The target is a glutamine amidotransferase domain-containing protein from a Candidatus Rokubacteria bacterium: MDKICILDMGSQYTHLIARRIREHGVYSEILPNNISIDELKRHKPIGIILSGGPSSVYEEKSPQLTEDFFTYTKKEKIPVLGICYGLHLIIHQ

The starting binder is a nanobody, numbered sequentially along its chain: EVQLLESGGGLVQPGGSLRLSCAASGRTDGSLAMGWFRQAPGKGREFVATIILFIDMAYYGDSVKGRFTISRDNSKNTAYLQMNSLRAEDTAVYYCAALEGPYVTIGIAEDYAYWGQGTQVTVSS

Co-folded model of the target and the binder:
Amino acid sequence: MDKICILDMGSQYTHLIARRIREHGVYSEILPNNISIDELKRHKPIGIILSGGPSSVYEEKSPQLTEDFFTYTKKEKIPVLGICYGLHLIIHQ
Amino acid sequence: EVQLLESGGGLVQPGGSLRLSCAASGRTDGSLAMGWFRQAPGKGREFVATIILFIDMAYYGDSVKGRFTISRDNSKNTAYLQMNSLRAEDTAVYYCAALEGPYVTIGIAEDYAYWGQGTQVTVSS
Repeated sequence: MDKICILDMGSQYTHLIARRIREHGVYSEILPNNISIDELKRHKPIGIILSGGPSSVYEEKSPQLTEDFFTYTKKEKIPVLGICYGLHLIIHQ
Repeated sequence: EVQLLESGGGLVQPGGSLRLSCAASGRTDGSLAMGWFRQAPGKGREFVATIILFIDMAYYGDSVKGRFTISRDNSKNTAYLQMNSLRAEDTAVYYCAALEGPYVTIGIAEDYAYWGQGTQVTVSS
């Protein structure tokens, strides 16, 4: 089953993101930002969303992630989409 | 390659409204998000709003939350920014931008691959 993992980086909208992904027919799971790479691999994600995190536009891909995170995602060619904290989500319908 | 063309800028009084449009052309099927940044004189580019295309979710900067609404028309490859309750501090050049993956952040201007030429919005009495 294709799964998108959402790493909770402190956004109040994390659960809403997970719901919207499920509404598009994709399984999603919310995981802690400091998850070990071994545990993250067990989820077998096809994509990763970083929900919130550092507010600075100068901090790239968050210093709060596990050290080898980007080594893993690049090796496995897993796309990563970051959402900076301080943004406000409004649902469009 | 994606080309972006903004329109709808202009002069408006405080409290007024404007609607910006951003027409996208070219190979748009690789875009993850379309959004707006603005740049006031002497400042860096500030995040305004973006819409994540595959889940249709919109995000806003703190300074525009509740006043601006981003939307899109997939049939026209066009994003819109409805700007209400405009203030003098909203005066800026507004840029449409498109985000392509795979390692990008929606709030970071440097991560956006394609940019329009900008449209001036001036809020003045």

The site is largely hydrophobic. The binder's CDR3 loop pairs backbone to backbone with the target strand at Val80 and Gly82, while CDR2 covers the helix bearing target Ile17, Arg20, Ile21 and His24 and reaches Leu89 and Ile90. Every structure and outcome here is computed, and none is measured.

What does Ser31→Asp/Tyr103→Arg/Ile108→Leu do to the starting binder? Predicted binding is reduced, and the complex has no reliable pose. In CDR3, Tyr103 rested on target Thr73, Lys74 and Val80, and Ile108 on Cys84; Ser31 in CDR1 had no lasting contact. Arginine may be unwelcome beside the target's lysine, though the edits cannot be separated.

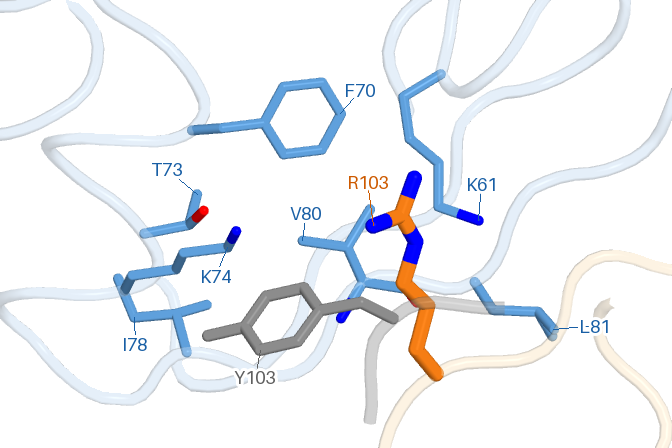
Tyr103→Arg is overlaid on the earlier pose near target Thr73, Lys74 and Val80, with the old side chain gray, the new one orange and target residues blue. These views use one predicted model apiece and draw its polar contacts as dashes; some don't hold up in repeat predictions, and the text doesn't count them.

How does Phe54→Ala/Thr105→Val fare? Predicted affinity falls sharply, with no dependable placement. Phe54 in CDR2 only grazed target His24 and Leu81, while Thr105 lay against Gly82 and Cys84. Losing a ring and a hydroxyl could matter, but these contacts hardly explain so large a drop.

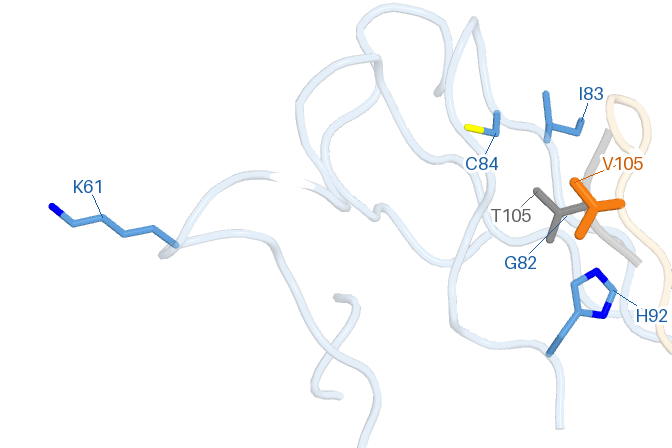
Thr105→Val is shown with target Gly82, Ile83 and Cys84.

What about Ile55→His/Val104→Trp/Ile106→Tyr? Predicted binding is greatly reduced, and the pose becomes uncertain. Binder Ile55 touched target Ile21 and His24. Val104 and Ile106 made backbone bonds to the target strand, with Ile106 also nestled among Leu81, Ile83 and Leu87. Two large rings may crowd that pairing.

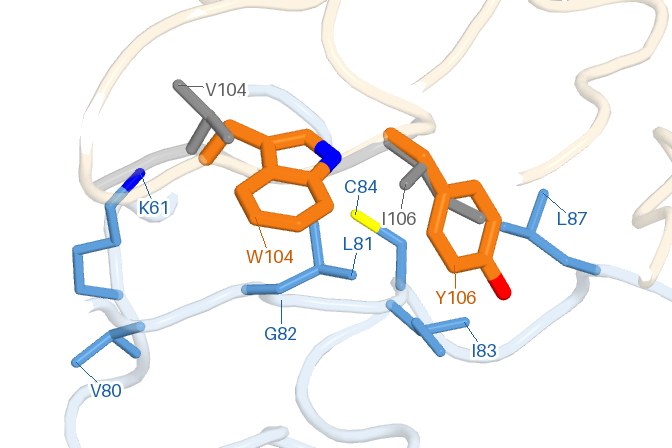
Val104→Trp/Ile106→Tyr is overlaid on the earlier pose along target Val80 to Cys84.

What happens with Asp56→Asn/Asp111→Thr? Predicted affinity falls, and no convincing pose emerges. Binder Asp56 only brushed target Arg20, and Asp111 had no stable partner. Removing two negative charges may weaken longer-range attraction, but direct contacts say little here.

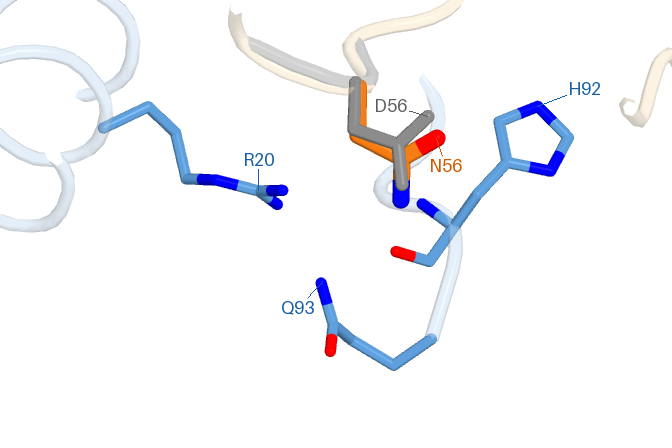
Asp56→Asn is overlaid on the earlier pose near target Arg20.

Where does Ile55→Arg/Ala58→Glu/Tyr59→His lead? To a steep fall in predicted affinity and an unresolved pose. Binder Ala58 shared a backbone bond with target Ile90, and Tyr59 covered Ile83, Leu87 and Leu89. The edits make a greasy CDR2 face more polar and put a positive charge near target Arg20, both plausibly costly.

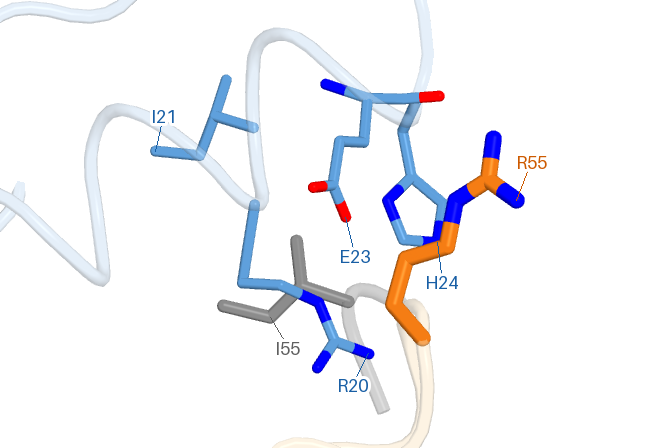
Ile55→Arg is overlaid on the earlier pose beside target Arg20, Ile21 and His24.

What comes of Pro102→Arg/Thr105→Met? Predicted binding is improved, and this candidate becomes the best design so far. Binder Arg102 keeps proline's contact with target Pro79 and its backbone bond to Val80, and adds a hydrogen bond to the backbone of Lys77. The longer, nonpolar Met105 stays on target Gly82 and trades Cys84 for Leu87. Either could help, and the pose also shifts, pulling binder Ile106 off target Leu81.

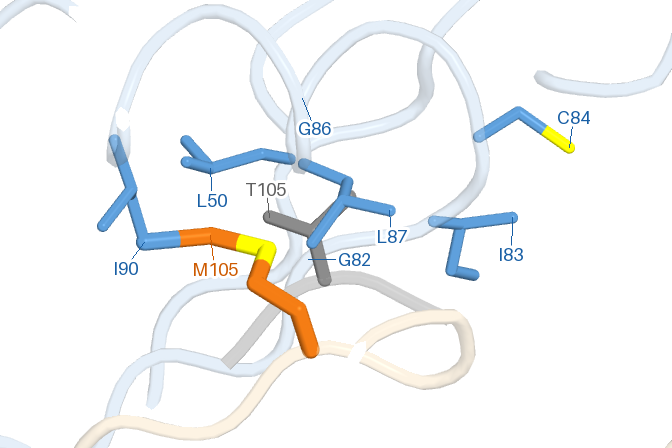
Thr105→Met is shown with target Gly82, Cys84 and Leu87.

How does that design respond to Met57→Asp/Val104→Pro/Ile108→Arg? Predicted affinity drops steeply, leaving no trustworthy pose. Binder Met57 lay on target Leu16, Ile17 and Arg20, a mostly oily setting for aspartate. Proline at 104 lacks the backbone NH for pairing with the target strand, another likely cost. Ile108 had no persistent contact in this design.

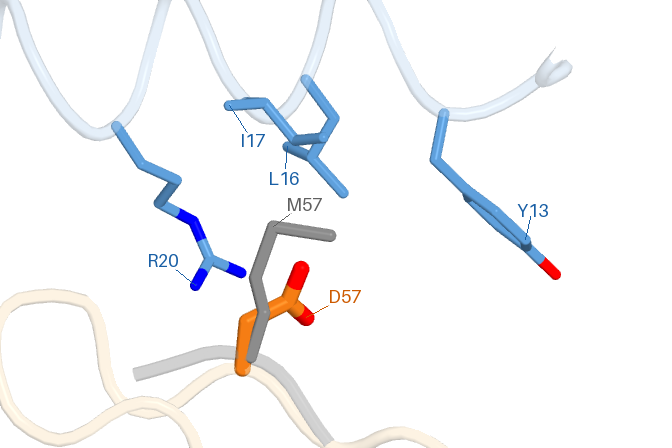
Met57→Asp is overlaid on the earlier pose near target Leu16, Ile17 and Arg20.

What is the effect of Phe54→Asp/Tyr103→Trp? Predicted binding is much reduced, and the binder cannot be placed with confidence. Its Phe54 had settled against target Ile21 and Leu81, which probably suit a ring better than a charge. Tryptophan also cannot reproduce Tyr103's hydroxyl bonds to the backbone of target Thr73 and Ile78.

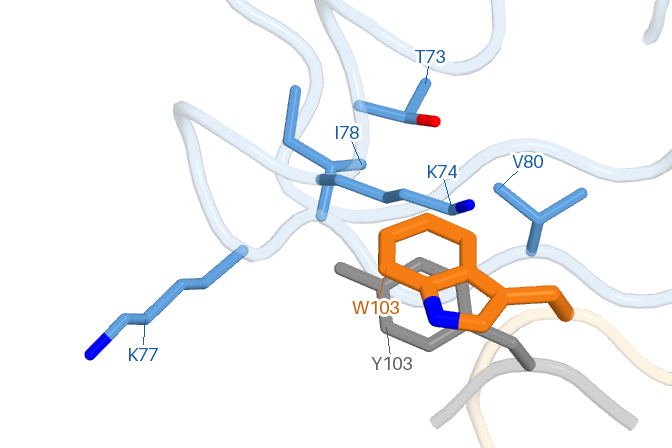
Tyr103→Trp is shown with target Thr73, Lys74, Ile78 and Val80.

And Tyr59→Phe/Tyr103→Val? Predicted affinity rises, giving a new best design so far. In a shifted pose, binder Phe59 touches target Ile83, Leu87 and Leu89, where tyrosine had retained only Ile83. Val103 gives up the bonds to target Thr73 and Ile78 and sits against Tyr58, Phe70 and Val80, so those bonds are evidently dispensable at this position. Both edits shed a hydroxyl, which may suit these hydrophobic patches. Binder Tyr60 also regains a backbone bond to target His88.

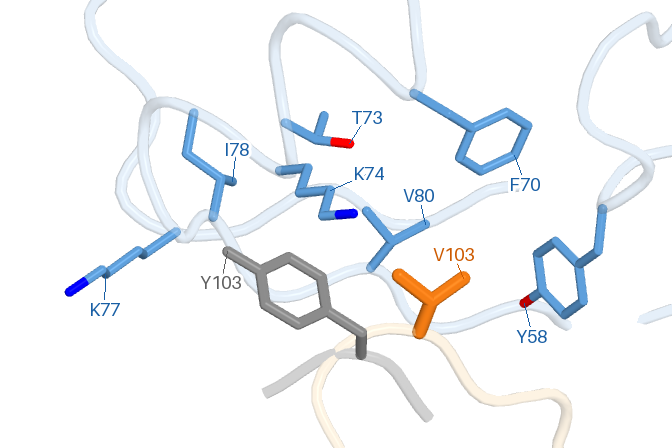
Tyr103→Val is shown with target Tyr58, Phe70, Thr73 and Val80.

What follows from Ile52→Thr/Phe54→Tyr/Phe59→Met? A large fall in predicted affinity, without a credible pose. In CDR2, Ile52 contacted target Leu81 and Ile83, Phe54 met Ile4, and Phe59 spanned Ile83, Leu87 and Leu89. A smaller, polar residue at 52 or the missing ring at 59 could loosen that packing.

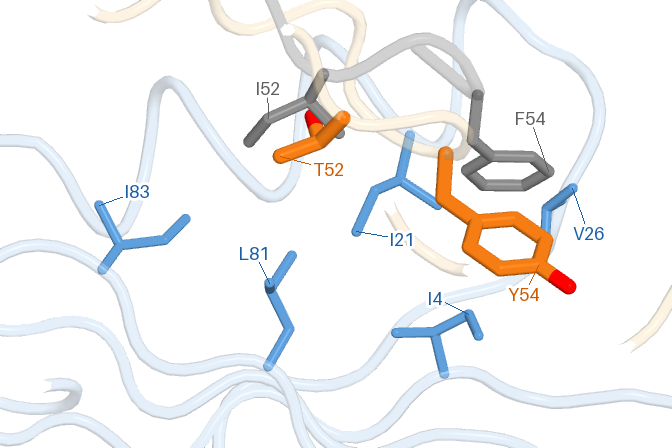
Phe54→Tyr/Ile52→Thr is shown with target Ile4, Leu81 and Ile83.

How does Ile52→His/Asp56→Gly turn out? Predicted binding is heavily reduced, and the pose is again undetermined. Histidine brings polarity to the binder's contact with target Leu81 and Ile83. Asp56 had a backbone bond to target Arg20, which glycine could in principle keep, though it removes the charge and may slacken the loop.

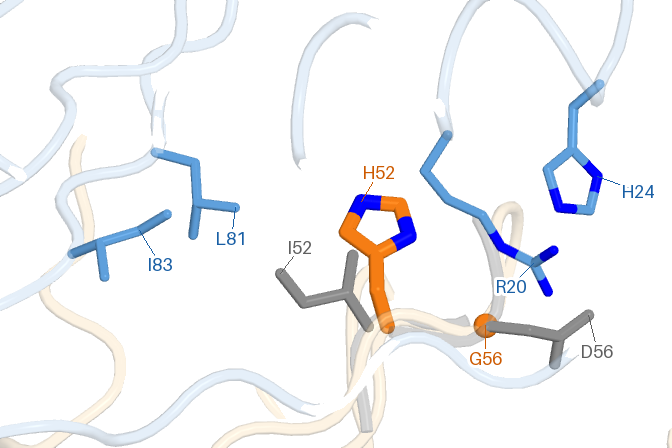
Asp56→Gly/Ile52→His is shown with target Arg20, Leu81 and Ile83.

What does Phe54→Tyr/Ile55→Phe/Ala58→Pro bring? Predicted binding is improved, and the candidate takes over as the best design so far. Binder Tyr54 leaves target Ile4 and only skims His24 and Val26. Phe55 keeps isoleucine's contacts with Ile21 and His24 and extends to Ile4 and Val26, suggesting that a broad ring fills this patch well. Pro58 leans on target Ile91, whereas alanine scarcely met its neighbors. Binder Asp56 also gains a salt bridge to target Arg20.

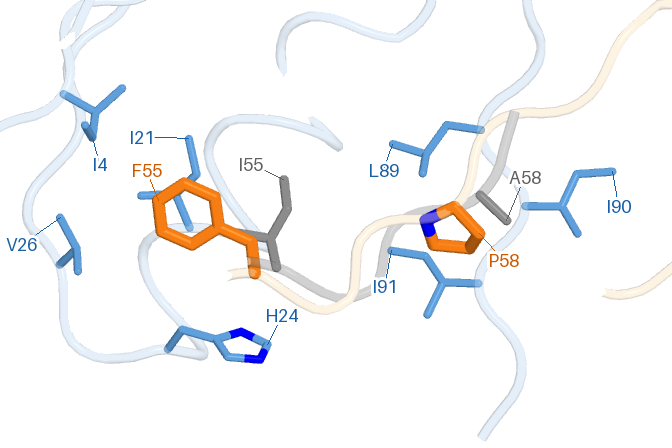
Ile55→Phe/Ala58→Pro is shown with target Ile4, Ile21, His24, Val26 and Ile91.

What if Tyr54→Phe/Phe55→Ile reverses two of those edits? Predicted affinity falls. Binder Phe54 makes a backbone bond to target His24, but Ile55 touches only Arg20 and Ile21, losing Ile4, His24 and Val26. The pose moves and the Asp56 salt bridge disappears. Since Pro58 remains, the Tyr54 and Phe55 pair matters, and the contacts point mainly to Phe55.

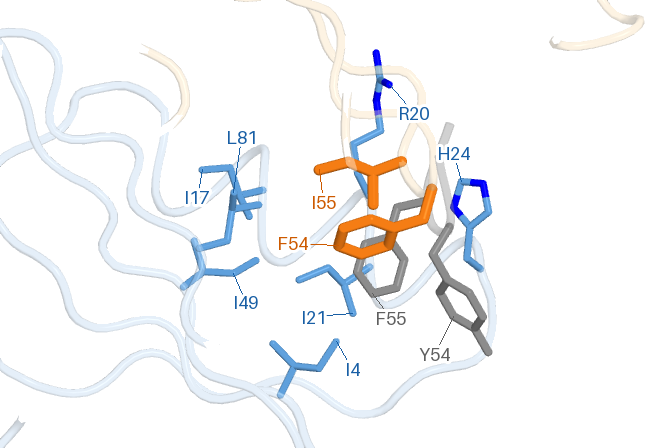
Phe55→Ile/Tyr54→Phe is shown with target Ile4, Arg20, Ile21 and His24.

How does Arg102→Glu/Ile106→Leu compare? Predicted binding is essentially unchanged, and the best design so far stands. Binder Arg102 had bonded to the backbone of target Thr73 and Ile78 and lain along Lys74, Lys77 and Ile78. Glutamate keeps only the main-chain bond to Val80, suggesting that the arginine side chain is not essential. Leu106 preserves all of isoleucine's contacts.

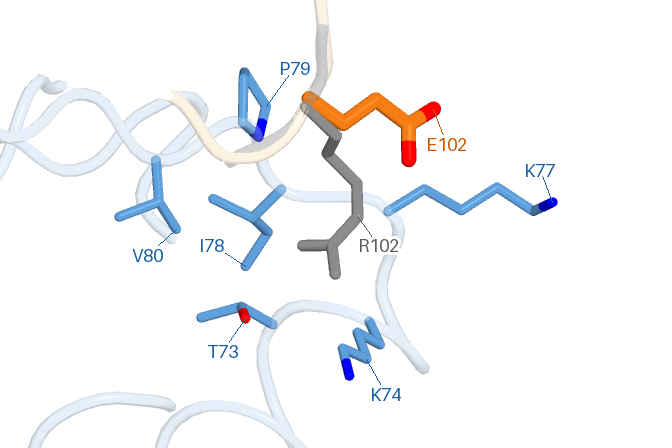
Arg102→Glu is shown with target Thr73, Lys74, Lys77, Ile78 and Val80.

What does Phe55→Pro/Arg102→Pro do? Predicted affinity plunges, and no firm pose remains. The starting binder docked with proline at 102, so suspicion falls more on 55. There, proline removes the ring covering target Ile4, Ile21, His24 and Val26, and may distort a backbone that bonded to Arg20 and His24.

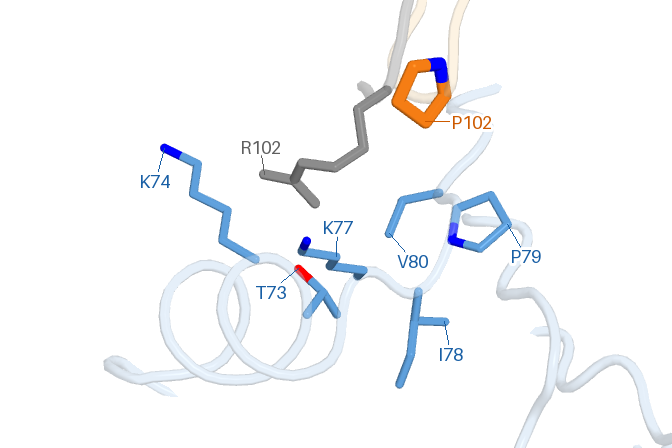
Arg102→Pro is shown with target Lys77, Ile78, Pro79 and Val80.

What about Ile52→Phe/Pro58→Asp/Arg102→Ser? Predicted binding is strongly reduced, with no clear docking position. Phenylalanine may be too bulky where binder Ile52 met target Leu81, and aspartate puts a charge where Pro58 met Ile91. Serine cannot match Arg102's reach, although the glutamate candidate suggests that this matters less.

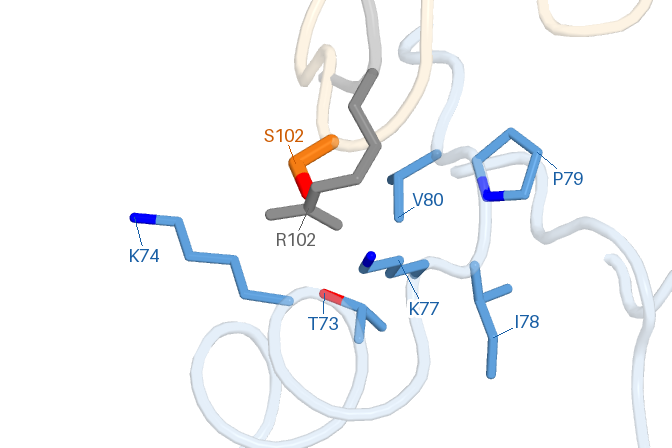
Arg102→Ser is shown with target Thr73, Lys74, Ile78 and Val80.

How does Val103→Gly/Met105→Val fare? Predicted affinity falls a long way, and the pose is lost. Binder Val103 rested on target Tyr58 and Val80, and Met105 stretched across Val57, Tyr58, Gly82 and Cys84. Shrinking both probably strips away packing, and glycine may make the paired CDR3 strand too flexible.

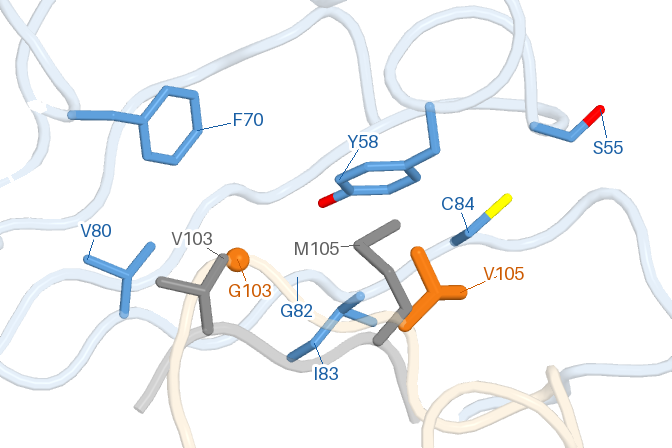
Met105→Val/Val103→Gly is shown with target Tyr58, Val80, Gly82 and Cys84.

The best design overall carries Phe54→Tyr/Ile55→Phe/Ala58→Pro/Tyr59→Phe/Pro102→Arg/Tyr103→Val/Thr105→Met. Its predicted binding is greatly improved over the start, with moderate confidence in the modelled interface.

Its sequence is: EVQLLESGGGLVQPGGSLRLSCAASGRTDGSLAMGWFRQAPGKGREFVATIILYFDMPFYGDSVKGRFTISRDNSKNTAYLQMNSLRAEDTAVYYCAALEGRVVMIGIAEDYAYWGQGTQVTVSS

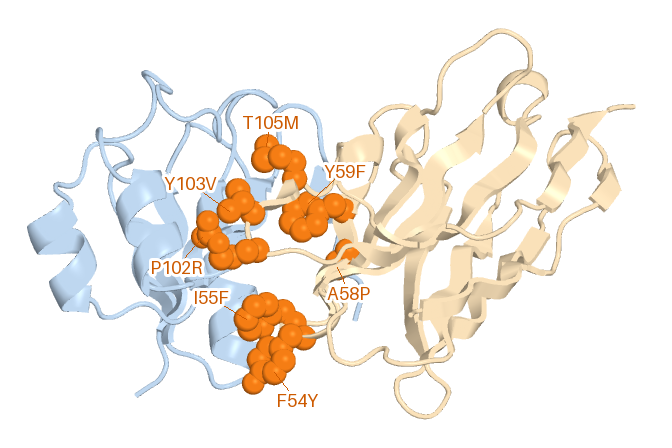
The whole final complex is shown with the target pale blue, the binder pale orange and the side chains that differ from the start as orange spheres.

Against this target, the predictions favor a CDR3 whose backbone at 102, 104 and 106 pairs with target Val80 and Gly82. Nonpolar side chains flank that pairing: compact valine at binder 103, long methionine at 105, and isoleucine or leucine at 106, facing target Leu81, Ile83 and Leu87. The side chain at binder 102 appears more forgiving.

In CDR2, they favor phenylalanine at 55, alongside Tyr54, to cover target Ile4, Ile21, His24 and Val26, and aspartate at 56 opposite target Arg20. Binder Ile52, Met57, Pro58 and Phe59 complete the hydrophobic face, while framework Tyr60 bonds to the backbone of target His88.

The predictions argue against polar or charged replacements on that face, proline at binder 55 or 104, large rings at 52, 104 or 106, and shrinking 103 and 105 together. Because the edits always came in groups, each single-position preference remains an inference.